Client: The site I'm interested in has a loop proline at its edge, near a tyrosine and several positively charged side chains. It belongs to the restart primosome assembly protein PriB from Tepidiphilus.

Target: MCNRVELDGVLISSRGLRYTPAGIPVFEGVLAHRSTQTEAGAERRIEFELGIKSLGECGRRLAELPLGTRIRCLGFLAARTLKSRTPILHITELRHMEGNEHG

Starting minibinder: GSEEEEKKYIAEAVKKLAKDILKNKKIDEGELKLKDDGKKKAYVRIYNGELEIDVDYNGKEYFAEFYYDKKKKKFEVEVSLQ

The predicted pose of the binder on its target:
Amino acid sequence: MCNRVELDGVLISSRGLRYTPAGIPVFEGVLAHRSTQTEAGAERRIEFELGIKSLGECGRRLAELPLGTRIRCLGFLAARTLKSRTPILHITELRHMEGNEHG
Amino acid sequence: GSEEEEKKYIAEAVKKLAKDILKNKKIDEGELKLKDDGKKKAYVRIYNGELEIDVDYNGKEYFAEFYYDKKKKKFEVEVSLQ
């Protein structure tokens, strides 16, 4: 079964770097996405904020980014908790990173 | 009690449970039940080796995370109402 997401966004929130009991780095934060998409021949403005999580080296790299950094990332969707129906994005790969948008 | 009092109780219970699990190295993914502290049974599930736990307590659903805080050099539990 397929569960693969590629997304551009701006890192707007970070809980810093935490560690699992086994010592694996864990990053949690929020990504803000803004774009214009075409659907059924019409343009739509798309804006949302999405919770993100990343374990390991990728999580460590995310934790080093300043807020406001624009990223392109790859990952998969999962529920925030076992009982939640709210998905978050687990980031497994960073494809591109930019500093603050206004530079 | 209040939600804050319940969160404190759950955090302490989860911390004790998590330490026992880590010490014994017997846990796989699964469900564990935490005995009621004189009020109501709590339901605890340990999820995917990250020690993230759903706790049913007093008719409310709580989420608990057991993690290491490197700045404080301590294991911590963060509890939130779902």

Consultant: The structures and binding effects discussed here are all computed, not measured. Each mutant carries substitutions in the binder and is compared with the incumbent, the best design so far, from which it is made.

Client: Take E50I, E65D and Y67V. Binder Glu50 and Glu65 form salt bridges with target Lys53 and Arg18 respectively, and Tyr67 lies against that arginine.

Consultant: This mutant is predicted to bind more weakly, and it has no reliable placement on the target. Disturbing both charge pairs while removing an aromatic ring may cost too much.

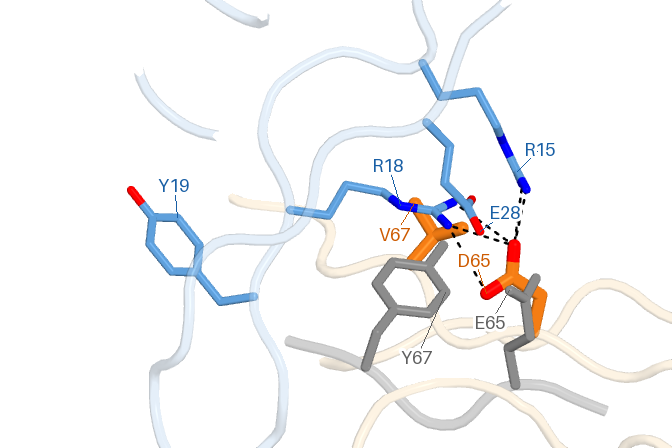
E65D and Y67V near target Arg18 and Glu28, with old side chains gray, new ones orange and target residues blue. Each close-up shows one of several predicted models, with close polar atoms joined by dashes; the text counts only contacts that most of the models share.

Client: What about K26E, I27L, Y43A and E50F? Positions 26 and 27 make no lasting contact, Tyr43 grazes target Lys83, and Glu50 pairs with target Lys53.

Consultant: It comes out behind in the prediction. Its docking is uncertain, so the lost charge pair is only one possible cause.

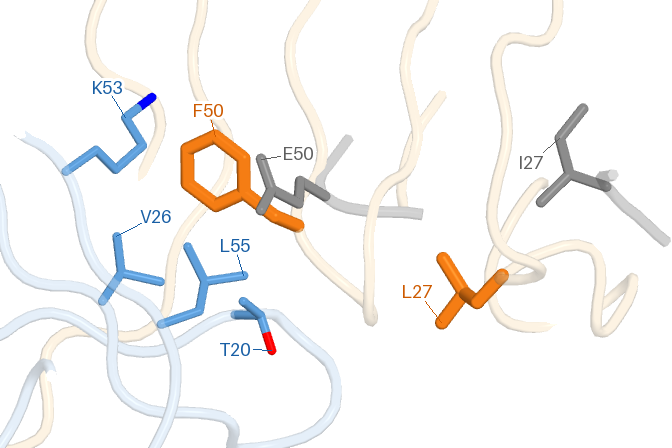
E50F and I27L, with target Thr20, Val26, Lys53 and Leu55.

Client: And E52A with E78M? Glu52 pairs with the target's Lys53, and Glu78 with its Arg15 and Arg18.

Consultant: A predicted loss, again without a trustworthy pose. This positive stretch of the target probably needs acidic partners.

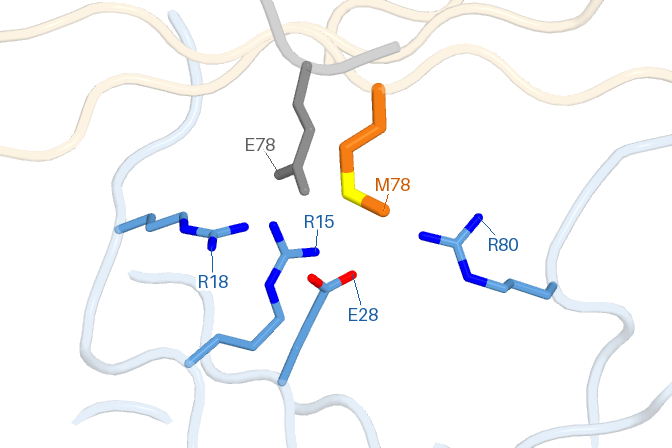
E78M beside target Arg15, Arg18, Glu28 and Arg80.

Client: How do L22A and D54K fare? Leu22 rests on target Pro21, and Asp54 on target Lys83.

Consultant: Weaker binding is predicted, so the starting design stays. No clear pose emerges, but alanine would cover less of the proline, and lysine might repel Lys83.

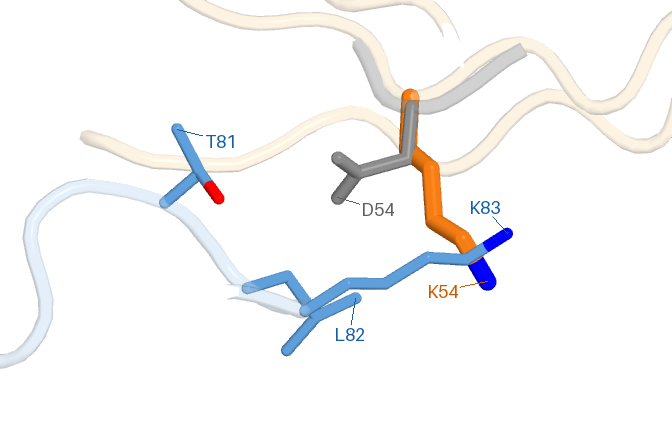
D54K laid onto the earlier design's pose, near target Thr81, Leu82 and Lys83.

Client: Consider F66V and S80E. Phe66 touches target Pro21, while Ser80 has no regular partner.

Consultant: This mutant is predicted to bind more tightly and becomes the incumbent. Val66 still meets the proline, Glu80 forms a salt bridge with target Arg80, and the binder's Gly49 backbone hydrogen-bonds to target Thr20. The added charge pair and an easier fit at the proline could both contribute.

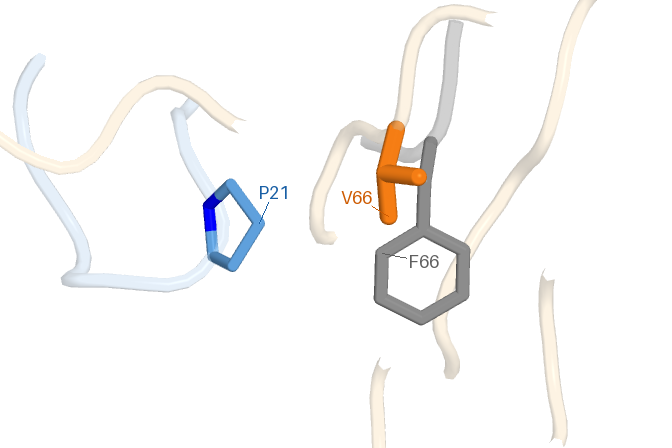
F66V next to target Pro21.

Client: What of Y67F and F75Y? Tyr67 now hydrogen-bonds to target Arg18 and Glu28 and lies against Arg18 and Val26. Binder Phe75 sits on target Pro21.

Consultant: The pair comes out ahead in the prediction and is carried forward. Phe67 stays on Arg18 and Tyr75 on Pro21. The hydroxyl at 67 therefore seems dispensable, though neither substitution can be credited alone.

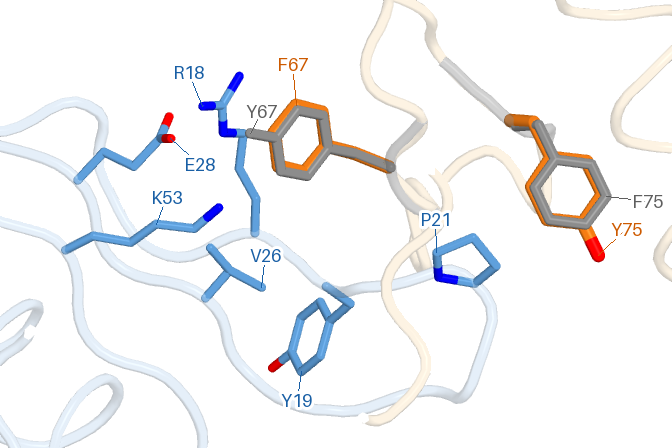
Y67F and F75Y, with target Arg18, Pro21, Val26 and Glu28.

Client: Next are R45L, F63T, E65A and Q82D. Arg45 touches target Leu82, Phe63 and Gln82 meet target Thr81, and Glu65 pairs with target Lys53, close to the like-charged Glu28.

Consultant: They give a predicted loss. Asp82 pairs with target Arg80 and Thr63 keeps its contact, but Leu45 and Ala65 disengage, and binder Glu52 also leaves Lys53. Thinner contact with Lys53 and Leu82 probably outweighs the new pair.

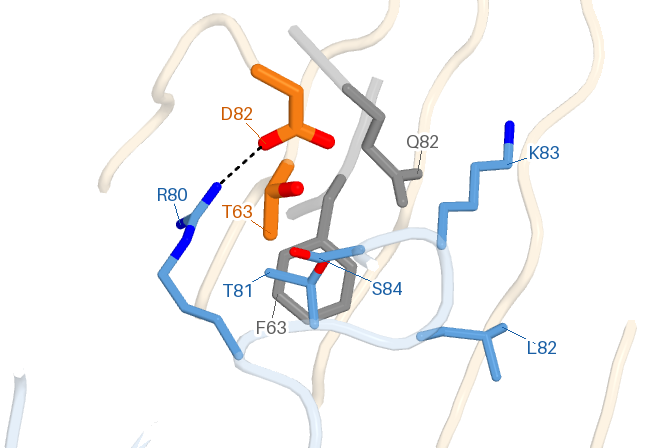
Q82D and F63T along the target loop from Arg80 to Ser84.

Client: How about N48F, D56E, F67I and Y75W? Asn48 and Asp56 only brush the target, whereas the rings at 67 and 75 rest on its Arg18 and Pro21.

Consultant: That mutant falls far behind in the prediction, with no dependable pose. Reshaping both aromatic contacts may spoil the fit, but the other substitutions could share the blame.

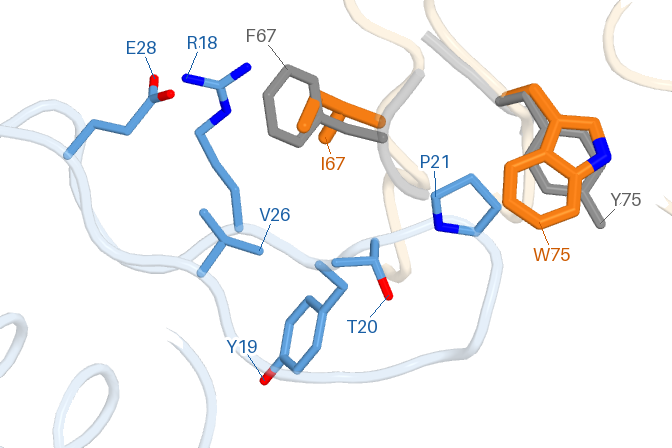
F67I and Y75W around target Arg18, Tyr19 and Pro21.

Client: And Y43P with V66F? Tyr43 has no steady partner here, and Val66 touches target Pro21.

Consultant: Binding is predicted to be much weaker, and the placement is unresolved. Proline lacks the backbone NH used in strand pairing, so it may disrupt the binder's second strand. The restored bulk at 66 may also hurt.

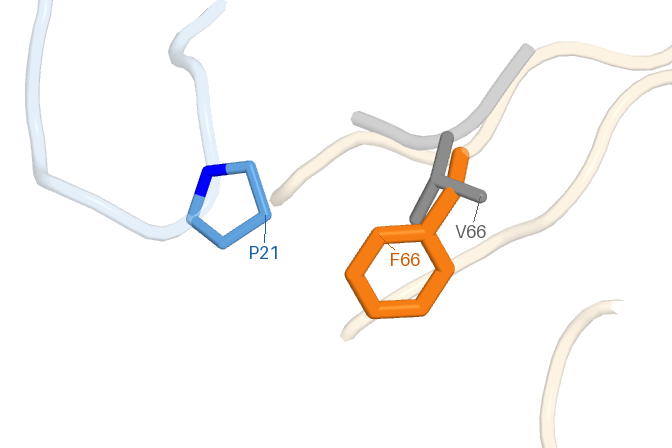
V66F beside target Pro21.

Client: What happens with L22N, D54F, E61D and E80L? In that order, the old residues contact the target's Pro21, Leu82, Lys83 and Arg80.

Consultant: The mutant is predicted to bind more weakly. Phe54 and Asp61 keep their partners, but Asn22 leaves the proline and Leu80 hardly reaches the arginine. Losing a nonpolar contact and that salt bridge plausibly contributes.

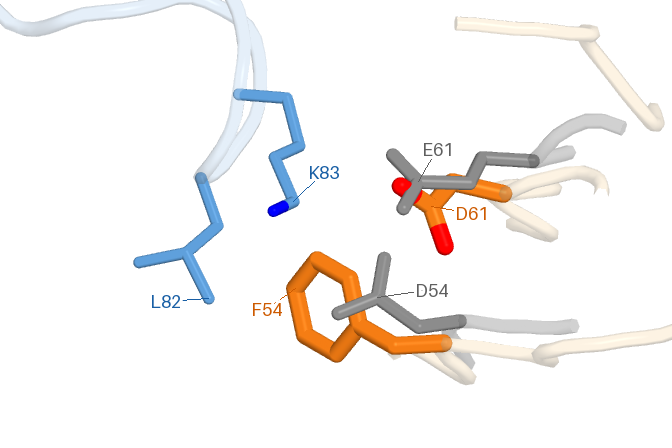
D54F and E61D at target Leu82 and Lys83.

Client: Take D37G, F67L, E80S and Q82E. Asp37 has no stable contact, while the others meet target Arg18, Arg80 and Thr81 respectively.

Consultant: It comes out behind in the prediction. Glu82 adds hydrogen bonds to the target backbone at Lys83 and Ser84, and Leu67 touches target Arg18 and Val26. These apparently fail to repay the losses, which include the ring at 67 and the salt bridge from 80.

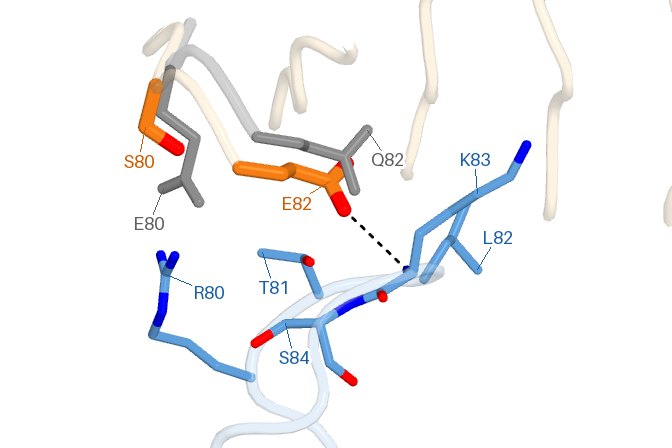
Q82E and E80S with target Arg80, Thr81, Lys83 and Ser84.

Client: What about A13T, E50L, K70R and E78D? Ala13 makes no lasting contact. Glu50 meets the target's Lys53 and Leu55, Lys70 its Tyr19, and Glu78 its Arg15 and Arg18.

Consultant: This is a predicted gain, and all four are kept. Leu50 lies against target Thr20, Arg70 adds a hydrogen bond to Tyr19, and Asp78 holds both arginines. Binder Glu76 now also pairs with Arg18. Position 50 evidently need not be acidic, though the source of the gain isn't isolated.

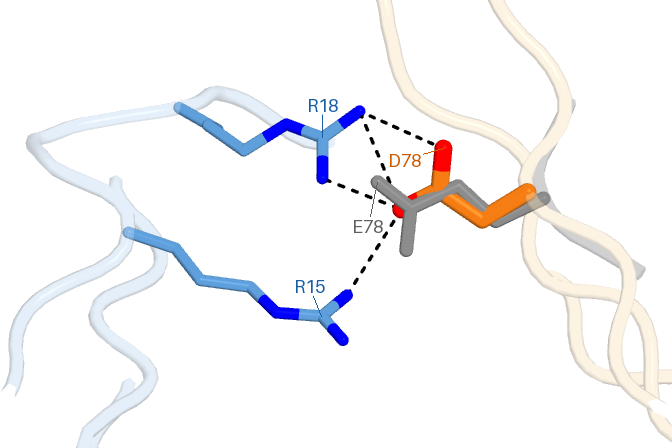
E78D facing target Arg15 and Arg18.

Client: Then E61H, F63I, F67Y and R70K? Glu61 pairs with target Lys83, Phe63 touches target Thr81, Phe67 covers target Arg18 and Val26, and Arg70 bonds to target Tyr19.

Consultant: Predicted binding weakens. Tyr67 gains a hydrogen bond to Arg18, but His61 lacks the salt bridge, Lys70 lacks the hydrogen bond, and binder Gln82 leaves Thr81. Those losses probably dominate.

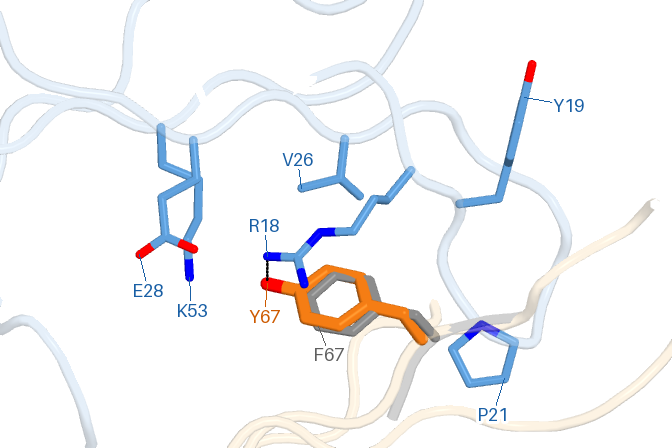
F67Y among target Arg18, Tyr19, Val26 and Glu28.

Client: And E76Q with D78E? Both old residues pair with target Arg18, and Asp78 also with target Arg15.

Consultant: The prediction is essentially unchanged, so the incumbent stays. Gln76 drops out of contact while Glu78 holds both arginines. This suggests that either acid can serve at 78 and that the bridge from 76 is secondary.

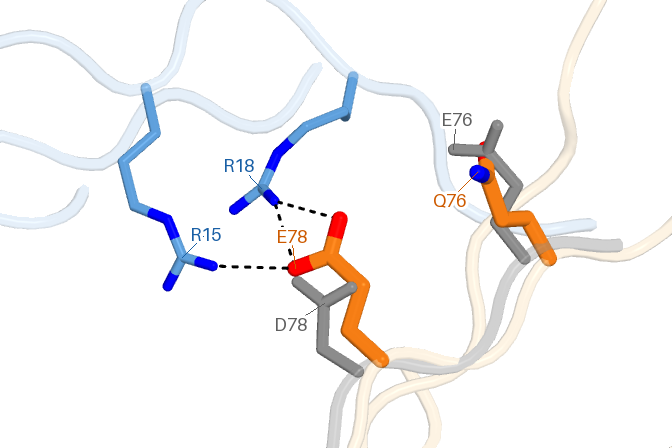
D78E and E76Q opposite target Arg15 and Arg18.

Client: Consider Y43V, G49N, D54V and R70F. Tyr43 and Asp54 meet target Leu82, Gly49 skims target Thr20 through Ala22, and Arg70 bonds to target Tyr19.

Consultant: Tighter binding is predicted, making this the incumbent. Asn49 hydrogen-bonds to Thr20 and the Ala22 backbone, and Phe70 lies across target Tyr19 and Gly23. Val43 stays on Leu82, and Val54 touches target Lys83. A closer grip around the proline loop is a likely explanation, since asparagine offers a polar side chain where glycine has none.

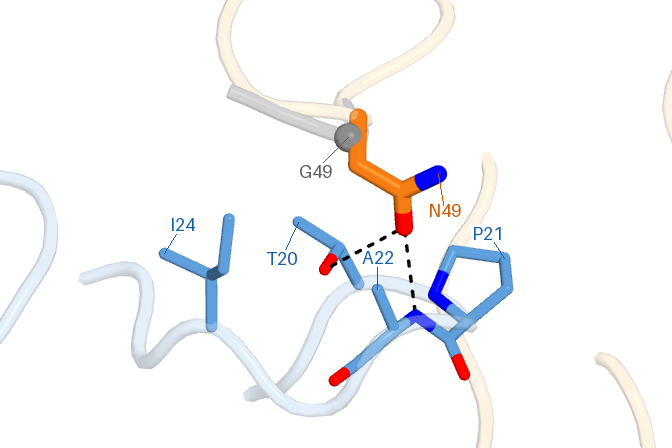
G49N beside target Thr20, Pro21, Ala22 and Ile24.

Client: How do D37L, V54D and E61D compare? Asp37 still lacks a partner, and Val54 and Glu61 both meet target Lys83.

Consultant: They come out behind in the prediction. Asp54 bonds to the backbone of target Leu82 and Asp61 keeps the salt bridge, but binder Tyr47, Asp56 and Gln82 lose polar links to target Lys53, Lys83 and Arg80. The contacts don't single out a cause.

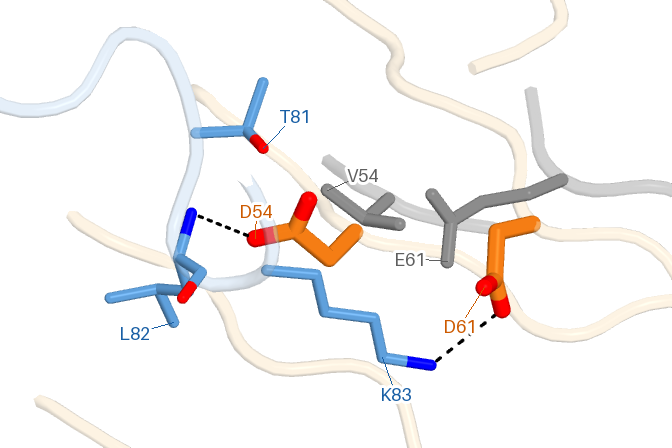
V54D and E61D near target Thr81, Leu82 and Lys83.

Client: What of N49G, F67Y, F70K and D78E? Asn49 bonds to the target's Thr20 and Ala22, and Phe67 covers its Arg18, Tyr19 and Val26. Phe70 rests on its Tyr19 and Gly23, and Asp78 pairs with its Arg15 and Arg18.

Consultant: The predicted loss is large. Gly49 gives up the hydrogen bonds, Lys70 misses Gly23, Tyr67 misses Tyr19, and Glu78 sits near the like-charged target Glu28. That supports the value of enclosing the proline loop, without separating the substitutions.

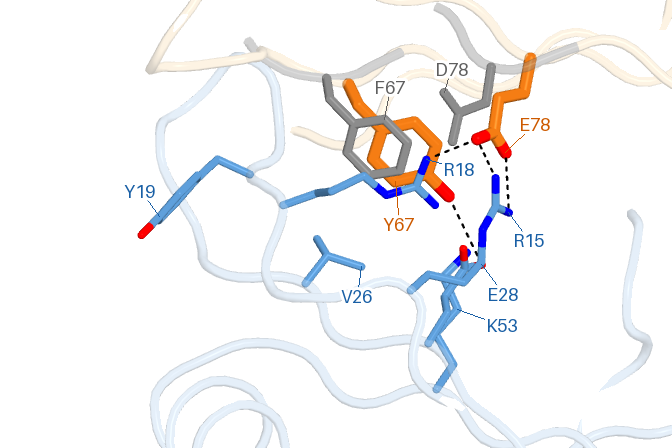
F67Y and D78E with target Arg15, Arg18, Val26 and Glu28.

Client: And Y47H, N48L and V54D? Tyr47 hydrogen-bonds to the target's Lys53 and touches its Leu55 and His90. Asn48 also meets Leu55, and Val54 meets target Lys83.

Consultant: This mutant comes out ahead in the prediction and is adopted. His47 makes little contact, Leu48 lies against Leu55, and Asp54 bonds to the backbone of target Leu82. Binder Phe63 and Glu65 also reach target Arg80. Matching leucine with leucine may help. V54D appears in a losing mutant too, so its own effect is unclear.

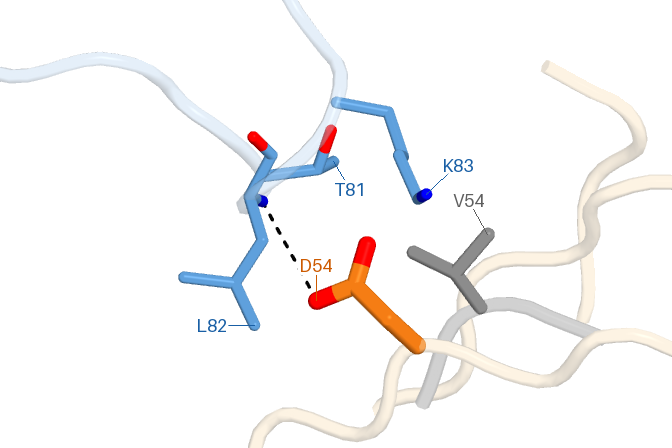
V54D beside target Thr81, Leu82 and Lys83.

Client: Which design is best overall?

Consultant: That last mutant, which is predicted to bind far more tightly than the start. It carries A13T, Y43V, Y47H, N48L, G49N, E50L, F66V, Y67F, K70F, F75Y, E78D and S80E.

Final sequence: GSEEEEKKYIAETVKKLAKDILKNKKIDEGELKLKDDGKKKAVVRIHLNLLEIDVDYNGKEYFAEVFYDFKKKKYEVDVELQ

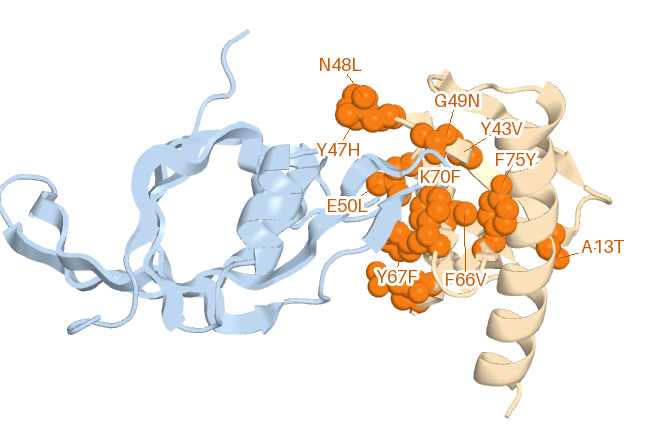
The final complex, with the target pale blue, the binder pale orange and side chains that differ from the start as orange spheres.

Client: So what does this target want from a binder?

Consultant: The predictions favor enclosing target Pro21 with nonpolar and aromatic side chains, here binder Leu22, Tyr68 and Tyr75, with Tyr68 also bonding backbone to backbone with target Tyr19. Nearby they favor a hydrogen-bonding asparagine at binder position 49, phenylalanines at 67 and 70, and leucines at 48 and 50 against target Leu55.

They also favor acids opposite the target's positive charges: binder position 78 for Arg15 and Arg18, 52 and 65 for Lys53, 80 for Arg80, and 61 for Lys83. Binder Val43, Arg45, Asp54, Phe63 and Gln82 cover target Thr81 and Leu82.

Mutants that strip away several of those acids, shrink Leu22, replace Phe67 or put proline in a strand fare worse. Because the substitutions come in groups, the support is firmer for these patterns than for any single residue.